# Designing a minibinder for Tbd_1846

The target is the nucleotide-binding protein Tbd_1846 from Thiobacillus denitrificans.

Target sequence: MPSFDIVSEVDKQEVRNAIDQVNKEVSTRFDFKGSDARVEQSDYALTVYADTDFQLDQVQDILSQKLSKRGVDVKCLDTGNVEKVSGNKVKRSVTVKTGVGTELAKKIVKCIKDSKLKVQASIQGETVRVSGAKRDVLQETIALVKKSVSDFPLQYQNFRD

Starting binder sequence: SDEAFYKLMEKVLEDVQKYLGKEELGNPAEIIKFFKKGKVSISYLQSALNVLAKKEREKAKKALEKLKKFAKEKGKVGKVAKKLVKVLEKVLAQ

Modelled complex:
Amino acid sequence: MPSFDIVSEVDKQEVRNAIDQVNKEVSTRFDFKGSDARVEQSDYALTVYADTDFQLDQVQDILSQKLSKRGVDVKCLDTGNVEKVSGNKVKRSVTVKTGVGTELAKKIVKCIKDSKLKVQASIQGETVRVSGAKRDVLQETIALVKKSVSDFPLQYQNFRD
Amino acid sequence: SDEAFYKLMEKVLEDVQKYLGKEELGNPAEIIKFFKKGKVSISYLQSALNVLAKKEREKAKKALEKLKKFAKEKGKVGKVAKKLVKVLEKVLAQ
């Protein structure tokens, strides 16, 4: 039976490369001279440091731009609150979210069910599998999901007959 | 027009360069050329406006009024101007 998977994947190496580019730019810019402004990475958990709230926002803007240029959709970013650190400096947690979480997966399944399209959708860990007899209906299902979920990046892959 | 926007931002960079010096801020015209090519980020221009707001508040207020007019335009310049207005209003409110 024809099928495909709905996923939300982020290439960890592209995230690392973007962060390297952020730190390189910050190290050479006039407005960050002498500051602690930088991005640190632990897997998909990022920490943005700066001396001031303004610098913090600027480092995050650079981060968003570098990520976007490398194909990482910034809608997957979960930005925490500003926290103070020693010396009146600031930091902010930024999480790169991956996978189709339980809430979003349920929304997708419900969206497909409500459409009456002749397909079956099931939650498979951090993915949603869609199967049906006709490829045309699978393509209609993709178009439906793209319209219904615009606030988080999704990819449609692993097509099978 | 797009060229009027770029001339405004070049002037902002010129004023900021006077305070920071050529060693700290390079040629404003070249910075604008690289911005047009996508090689210089909006963040760079936002940081220049922050410096202007702190060193020449009245010039920054005048730049804000001009940027608000560009923010009404459609296309890339309008989108950029909207982002610049948002930051400049925040900095001037402090």
């Amino acid at each position: 039976m024809p099928s495909f998977d709905i996923v939300s994947e982020v290439d960890k190496q592209e995230v690392r490369n973007a962060i390297d580019q952020v730190n390189k730019e910050v190290s050479t810019r006039f407005d960050f001279k002498g500051s602690d402004a930088r991005v640190e990475q632990s897997d998909y958990a990022l920490t943005v440091y700066a001396d001031t709230d303004f610098q913090l926002d600027q480092v995050q803007d650079i981060l968003s731009q570098k990520l976007s240029k490398r194909g990482v959709d910034v809608k997957c970013l979960d930005t925490g609150n500003v926290e103070k650190v020693s010396g009146n400096k600031v930091k902010r947690s930024v999480t790169v979210k991956t996978g189709v979480g339980t809430e979003l997966a349920k929304k997708i399944v419900k969206c497909i069910k409500d459409s009456k399209l002749k397909v079956q959708a099931s939650i498979q860990g951090e993915t949603v599998r869609v199967s049906g007899a006709k490829r045309d209906v699978l393509q209609e299902t993709i178009a439906l999901v793209k319209k219904s979920v615009s606030d988080f990046p999704l990819q449609y892959q692993n097509f099978r007959d | 027009s797009d060229e009027a926007f770029y001339k405004l931002m070049e002037k902002v960079l010129e004023d900021v360069q006077k305070y920071l010096g050529k060693e700290e801020l390079g040629n404003p015209a070249e910075i604008i050329k690289f911005f047009k090519k996508g090689k210089v980020s909006i963040s760079y221009l936002q940081s220049a406006l922050n410096v202007l707001a702190k060193k020449e508040r009245e010039k920054a207020k005048k730049a804000l009024e001009k940027l608000k007019k560009f923010a009404k335009e459609k296309g890339k310049v309008g989108k950029v101007a909207k982002k610049l207005v948002k930051v400049l209003e925040k900095v001037l409110a402090q």

All structures and binding effects here are computational predictions, not experimental measurements.

## Step 1: Y44->V

What happens when Y44->V puts a smaller side chain in the binder's third helix? Predicted affinity decreases sharply. Y44 lies against target R29 and F30, whereas the valine variant cannot be placed reliably. Valine is probably too short to cover that surface.

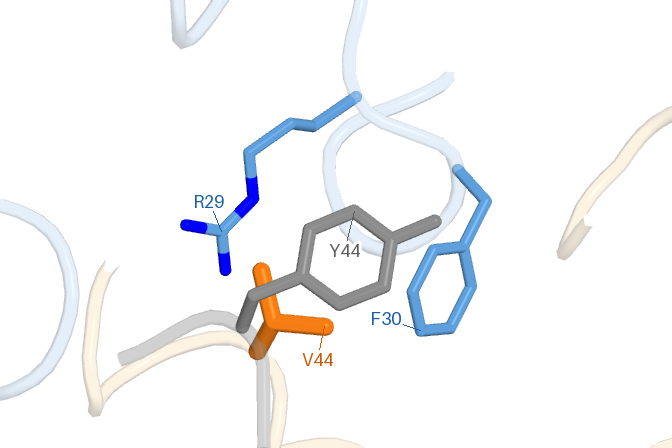
Y44->V beside target R29 and F30, with the old side chain gray, the new one orange and target residues blue. Each close-up shows one of several predicted models, with close polar atoms joined by dashes; only those that persist from model to model count as bonds in the text.

## Step 2: L20->V/Q46->M

How does the binder fare with L20->V/Q46->M? Predicted affinity increases, and this variant becomes the parent sequence on which further substitutions are made. In helix 1, V20 keeps leucine's contact with target F30. In helix 3, M46 replaces a hydrogen bond to target Q58 with packing against it. Flexible, nonpolar methionine may fit well there, but either substitution could account for the gain.

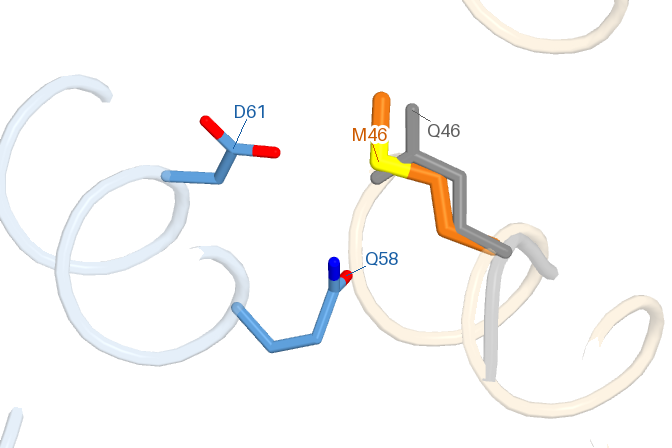
Q46->M with target Q58 and D61.

## Step 3: E24->V/A29->D

Does relocating a negative charge through E24->V/A29->D matter? Predicted affinity is essentially unchanged, and the parent sequence stays. Binder loop position 24 trades a salt bridge with target K33 for nonpolar contact with target F30, perhaps an even exchange. Position 29, in binder helix 2, makes no lasting contact in either form.

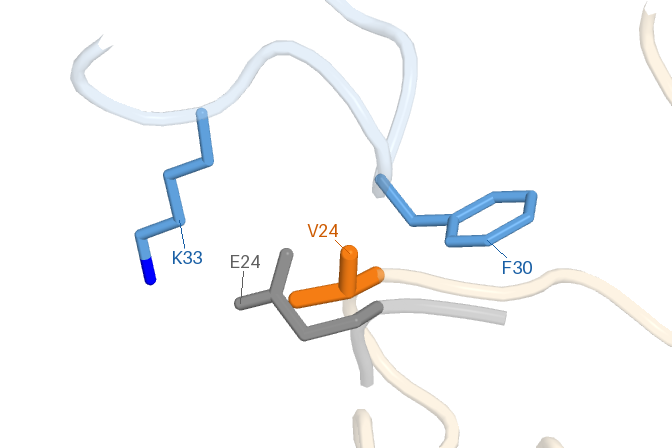
E24->V with target F30 and K33.

## Step 4: S43->F/S47->R

What if S43->F/S47->R replaces two serines in helix 3? The pair is expected to reduce affinity greatly. Both serines hydrogen-bond to target R29, with S43 also bonding to target Q58 and S47 to target D31. The variant has no dependable bound arrangement, possibly because the larger side chains crowd this polar patch.

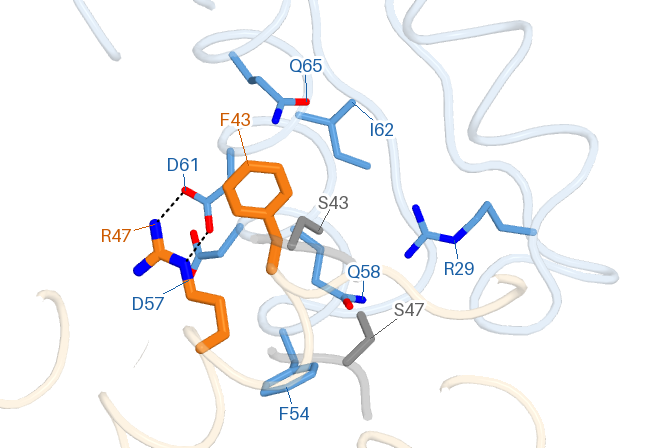
S43->F/S47->R amid target residues including R29, Q58, D61 and I62.

## Step 5: N50->Y

What does an aromatic ring in helix 3, from N50->Y, do? It is expected to enhance affinity, and Y50 joins the parent sequence. Both residues contact target F54, but tyrosine plausibly offers that ring a broader surface. Binder S43 also gains contact with target D61.

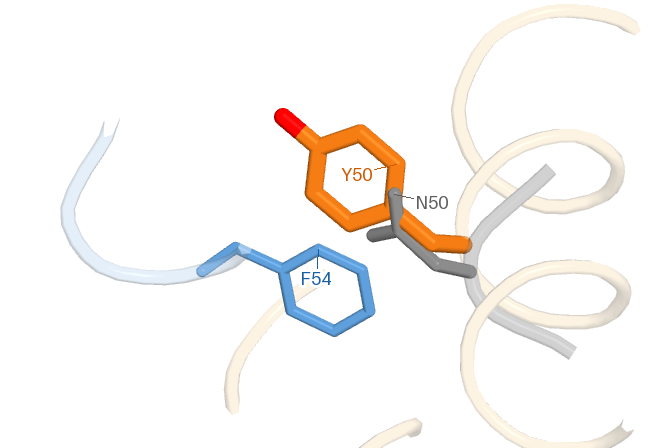
N50->Y beside target F54.

## Step 6: F34->L/Y50->Q

How does F34->L/Y50->Q compare? It scores far below the parent sequence. Q50 still touches target F54, while position 34, in helix 2, has no persistent target contact before or after. Lost aromatic packing at 50 is a likely contributor, though L34 could also disturb the binder's fold.

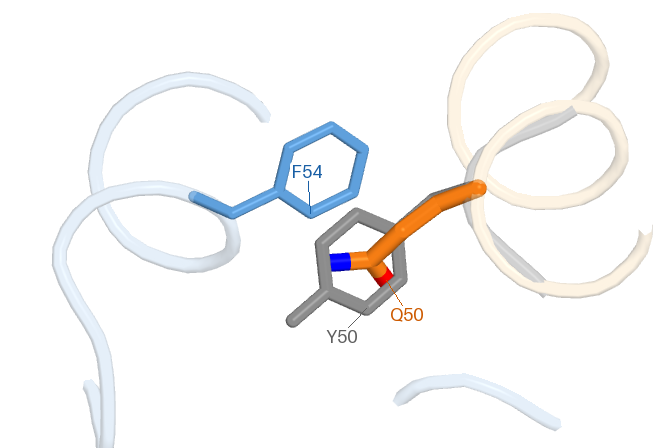
Y50->Q beside target F54.

## Step 7: S43->L/S47->R

What follows from S43->L/S47->R? Predicted affinity decreases steeply. The serines' hydrogen bonds to target R29 and D31 give way to a complex too uncertain to interpret. Since step 4 also includes R47, the effect of arginine cannot be separated from that of bulk at 43.

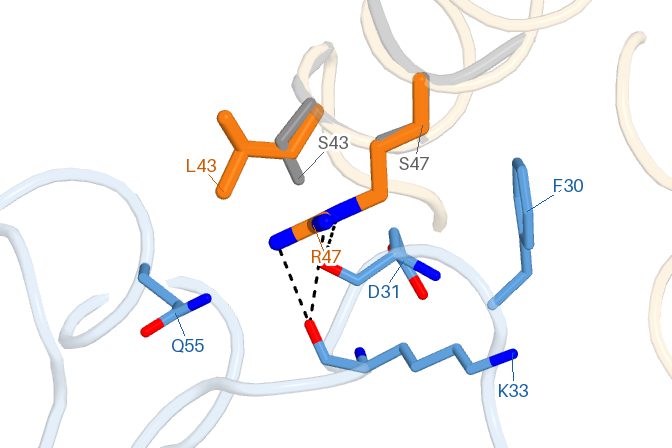
S43->L/S47->R with target F30, D31, K33 and Q55, the old binder overlaid on the new pose.

## Step 8: I31->K/S47->G

Where does I31->K/S47->G leave the design? It scores about level with the parent sequence and is not kept. Glycine gives up the serine's hydrogen bonds to target R29 and D31, and position 31, in helix 2, remains without steady contact. New backbone hydrogen bonds, from binder G38 to target Q65 and binder S43 to target Q58 and D61, may compensate.

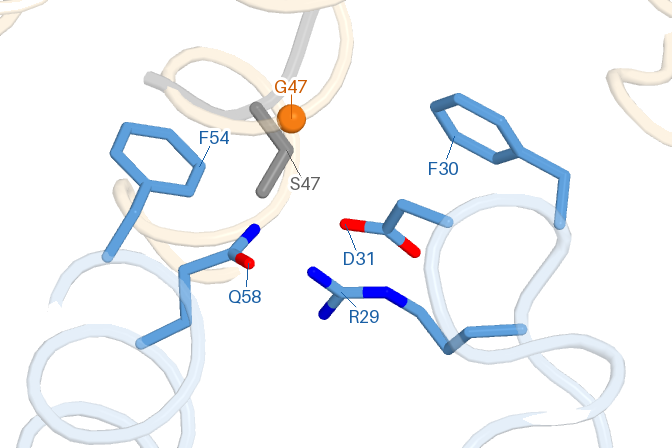
S47->G with target R29, F30, D31, F54 and Q58.

## Step 9: I42->V/S47->G

And the same glycine in I42->V/S47->G? This pair scores far below the parent sequence. G47 again only grazes the target, while position 42, in helix 3, loses its faint contact with target D61. The contrast with step 8 suggests that the accompanying substitution matters, although so small a contact hardly explains so large a drop.

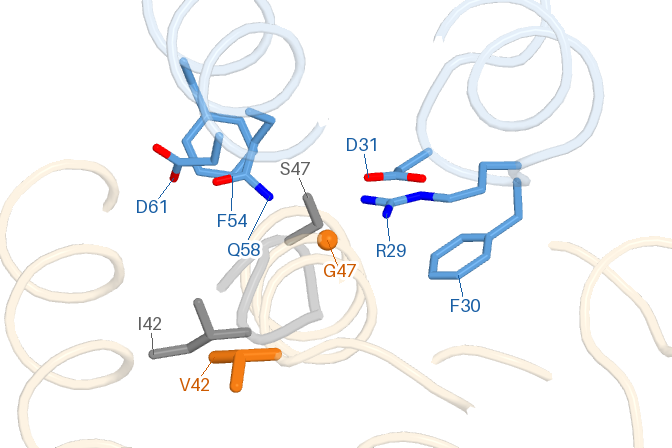
I42->V/S47->G with target residues including R29, D31 and D61.

## Step 10: S41->H/Y44->Q

What is the effect of S41->H/Y44->Q? Predicted affinity decreases. In the binder loop, H41 turns serine's fleeting contacts into hydrogen bonds with target E25, Q65 and K66. Q44 still meets target R29 and F30, but binder V87 leaves target F54. As in step 1, removing the ring at 44 may be costly, here perhaps outweighing the added bonds.

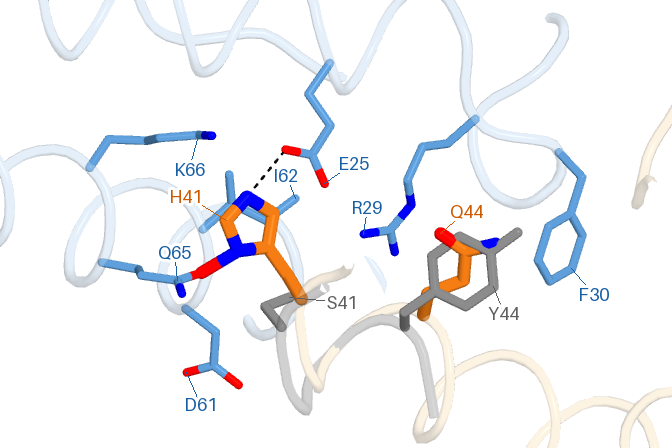
S41->H/Y44->Q with target residues including E25, R29, F30, Q65 and K66.

## Step 11: S47->W

How does S47->W perform alone? It is expected to reduce affinity substantially. Tryptophan rests against target F30 and D31 but loses serine's hydrogen bonds. Binder E24 and L25 lose their respective contacts with target K33 and F30, and binder K39 approaches the like-charged target K69. The large ring appears to shift the binder unfavorably in this sequence.

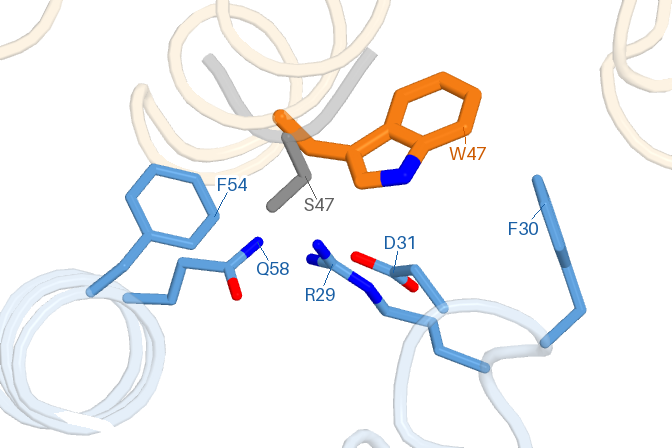
S47->W with target R29, F30, D31, F54 and Q58.

## Step 12: E24->W/S41->H

What comes of the loop substitutions E24->W/S41->H? The variant scores far below the parent sequence. E24 had touched target F30 and formed a salt bridge with target K33, while S41 was only loosely engaged. No trustworthy placement emerges afterward. Step 3 tolerates losing that bridge, so tryptophan's bulk or H41 may be responsible.

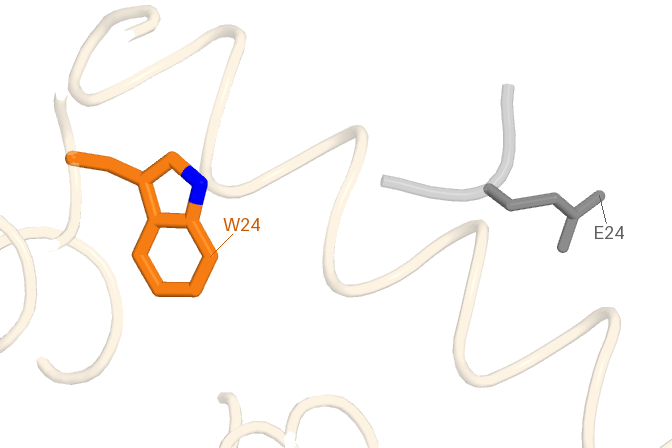
E24->W with the old binder overlaid on the new pose and no target residue near enough to draw.

## Step 13: V40->Q

Does V40->Q, in the loop before helix 3, make a difference? Predicted affinity holds roughly steady, and the parent sequence is retained. Valine has no regular partner, and glutamine just brushes target E25. Binder S41 gains hydrogen bonds to target E25 and R29, possibly offset by lost packing at target Q58 and F54.

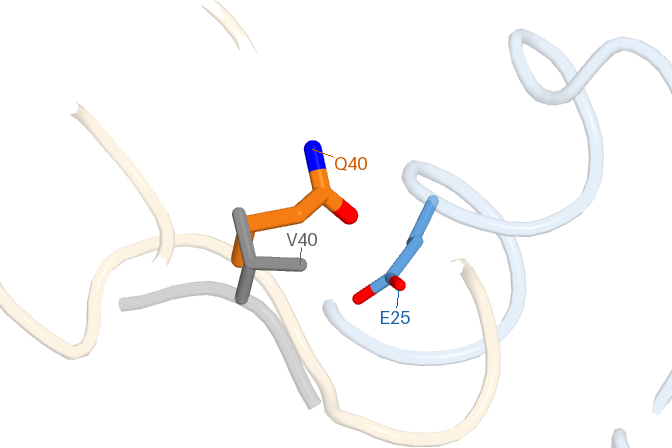
V40->Q near target E25.

## Step 14: L49->A

What about trimming a helix 3 side chain with L49->A? Predicted affinity decreases. Neither residue consistently touches the target, yet binder V20 loses packing with target F30, and binder S43 with target Q58 and D61. Leucine may support the fold that positions these residues.

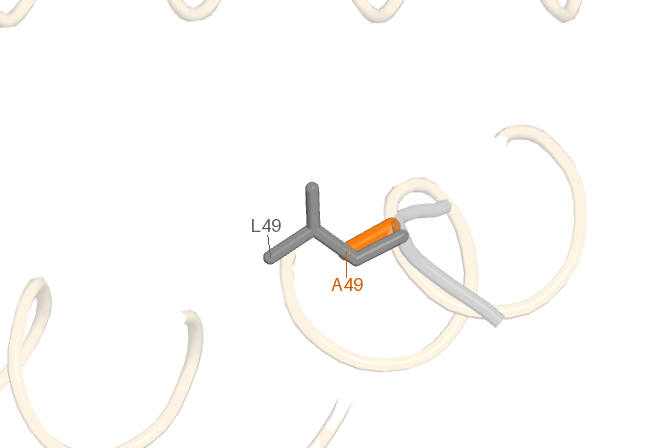
L49->A, with no target residue close enough to show.

## Step 15: M46->R/S47->G

How does the design respond to M46->R/S47->G? It scores below the parent sequence. R46 exchanges methionine's packing for a hydrogen bond to target Q58 and a salt bridge with target D61. G47 lacks serine's hydrogen bonds, and binder V20 and S43 lose packing. The new polar contacts apparently do not repay these losses, though neither substitution is isolated.

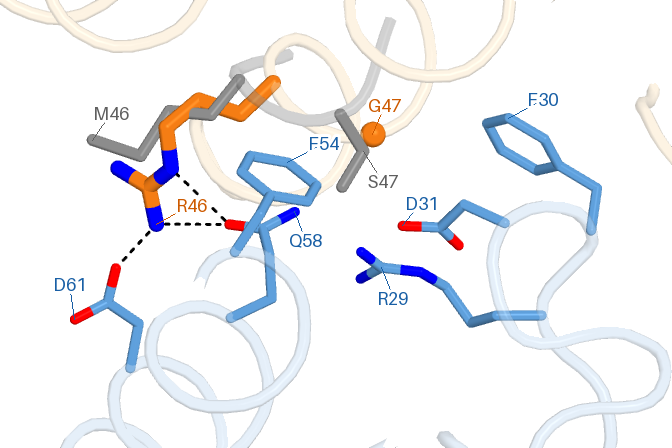
M46->R/S47->G with target residues including R29, D31, Q58 and D61.

## Step 16: Y50->R

What does a positive charge from Y50->R bring? Predicted affinity decreases markedly. Tyrosine sits against target F54, whereas the arginine variant finds no convincing binding position. Together with steps 5 and 6, this suggests a preference for an aromatic partner there.

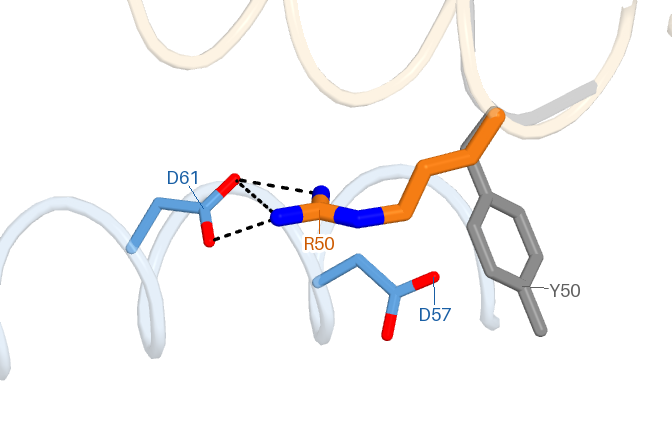
Y50->R with target D57 and D61, the old binder overlaid on the new pose.

## Step 17: I42->N/S47->W

What results from combining I42->N/S47->W? Predicted affinity increases, and both substitutions enter the parent sequence. Where isoleucine only skims target D61, N42 packs against it and forms backbone and side-chain hydrogen bonds, its amide suiting the carboxylate. Binder S41 also bonds to that aspartate. W47 again trades serine's hydrogen bonds for packing against target F30 and D31.

Only N42 distinguishes this variant from step 11, so it helps when W47 is present, perhaps by anchoring a position that accommodates the ring. Its effect without W47 is untested.

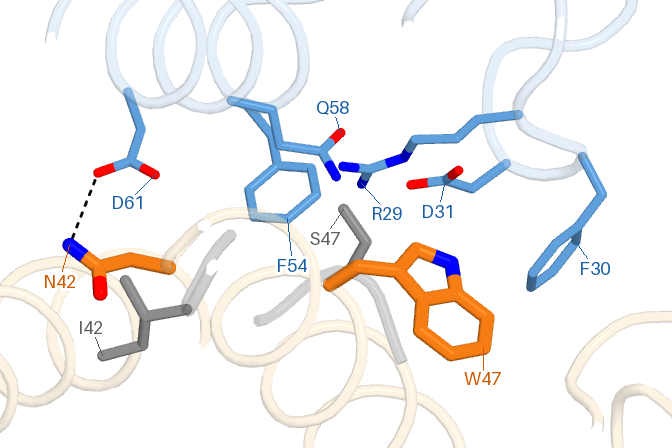
I42->N/S47->W with target residues including F30, D31 and D61.

## The final design and what the target favors

The best design comes from step 17 and carries L20->V/I42->N/Q46->M/S47->W/N50->Y. It scores far above the starting binder, with moderate confidence in its predicted interface.

Final sequence: SDEAFYKLMEKVLEDVQKYVGKEELGNPAEIIKFFKKGKVSNSYLMWALYVLAKKEREKAKKALEKLKKFAKEKGKVGKVAKKLVKVLEKVLAQ

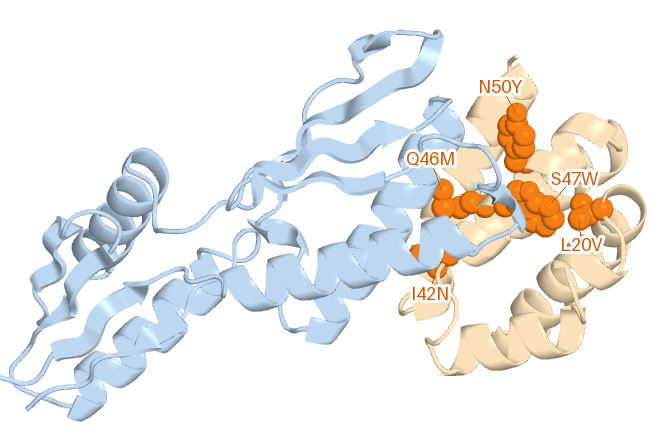
The final complex, with the target pale blue, the binder pale orange and side chains that differ from the start as orange spheres.

The predictions favor an interface carried by binder helix 3, with nonpolar cover for two target phenylalanines. Target F30 is met by binder V20, L25 and W47, and target F54 by binder M46, Y50 and V87. Aromatic side chains are favored at binder position 50 and at 44, which lies against target R29.

The polar surface appears to suit compact hydrogen-bonding residues: binder S43 reaches target R29, Q58 and D61, while binder S41 and N42 converge on target D61. From helix 5, binder K83 and K90 form salt bridges with target D61 and D57, respectively, though neither lysine is varied.

The predictions argue against removing the rings at binder positions 44 and 50, pairing a bulky residue at 43 with R47, or trimming L49 to alanine. Extra polar contacts do not guarantee a gain, and substitutions need judging together: tryptophan at 47 is disfavored alone but favored alongside asparagine at 42.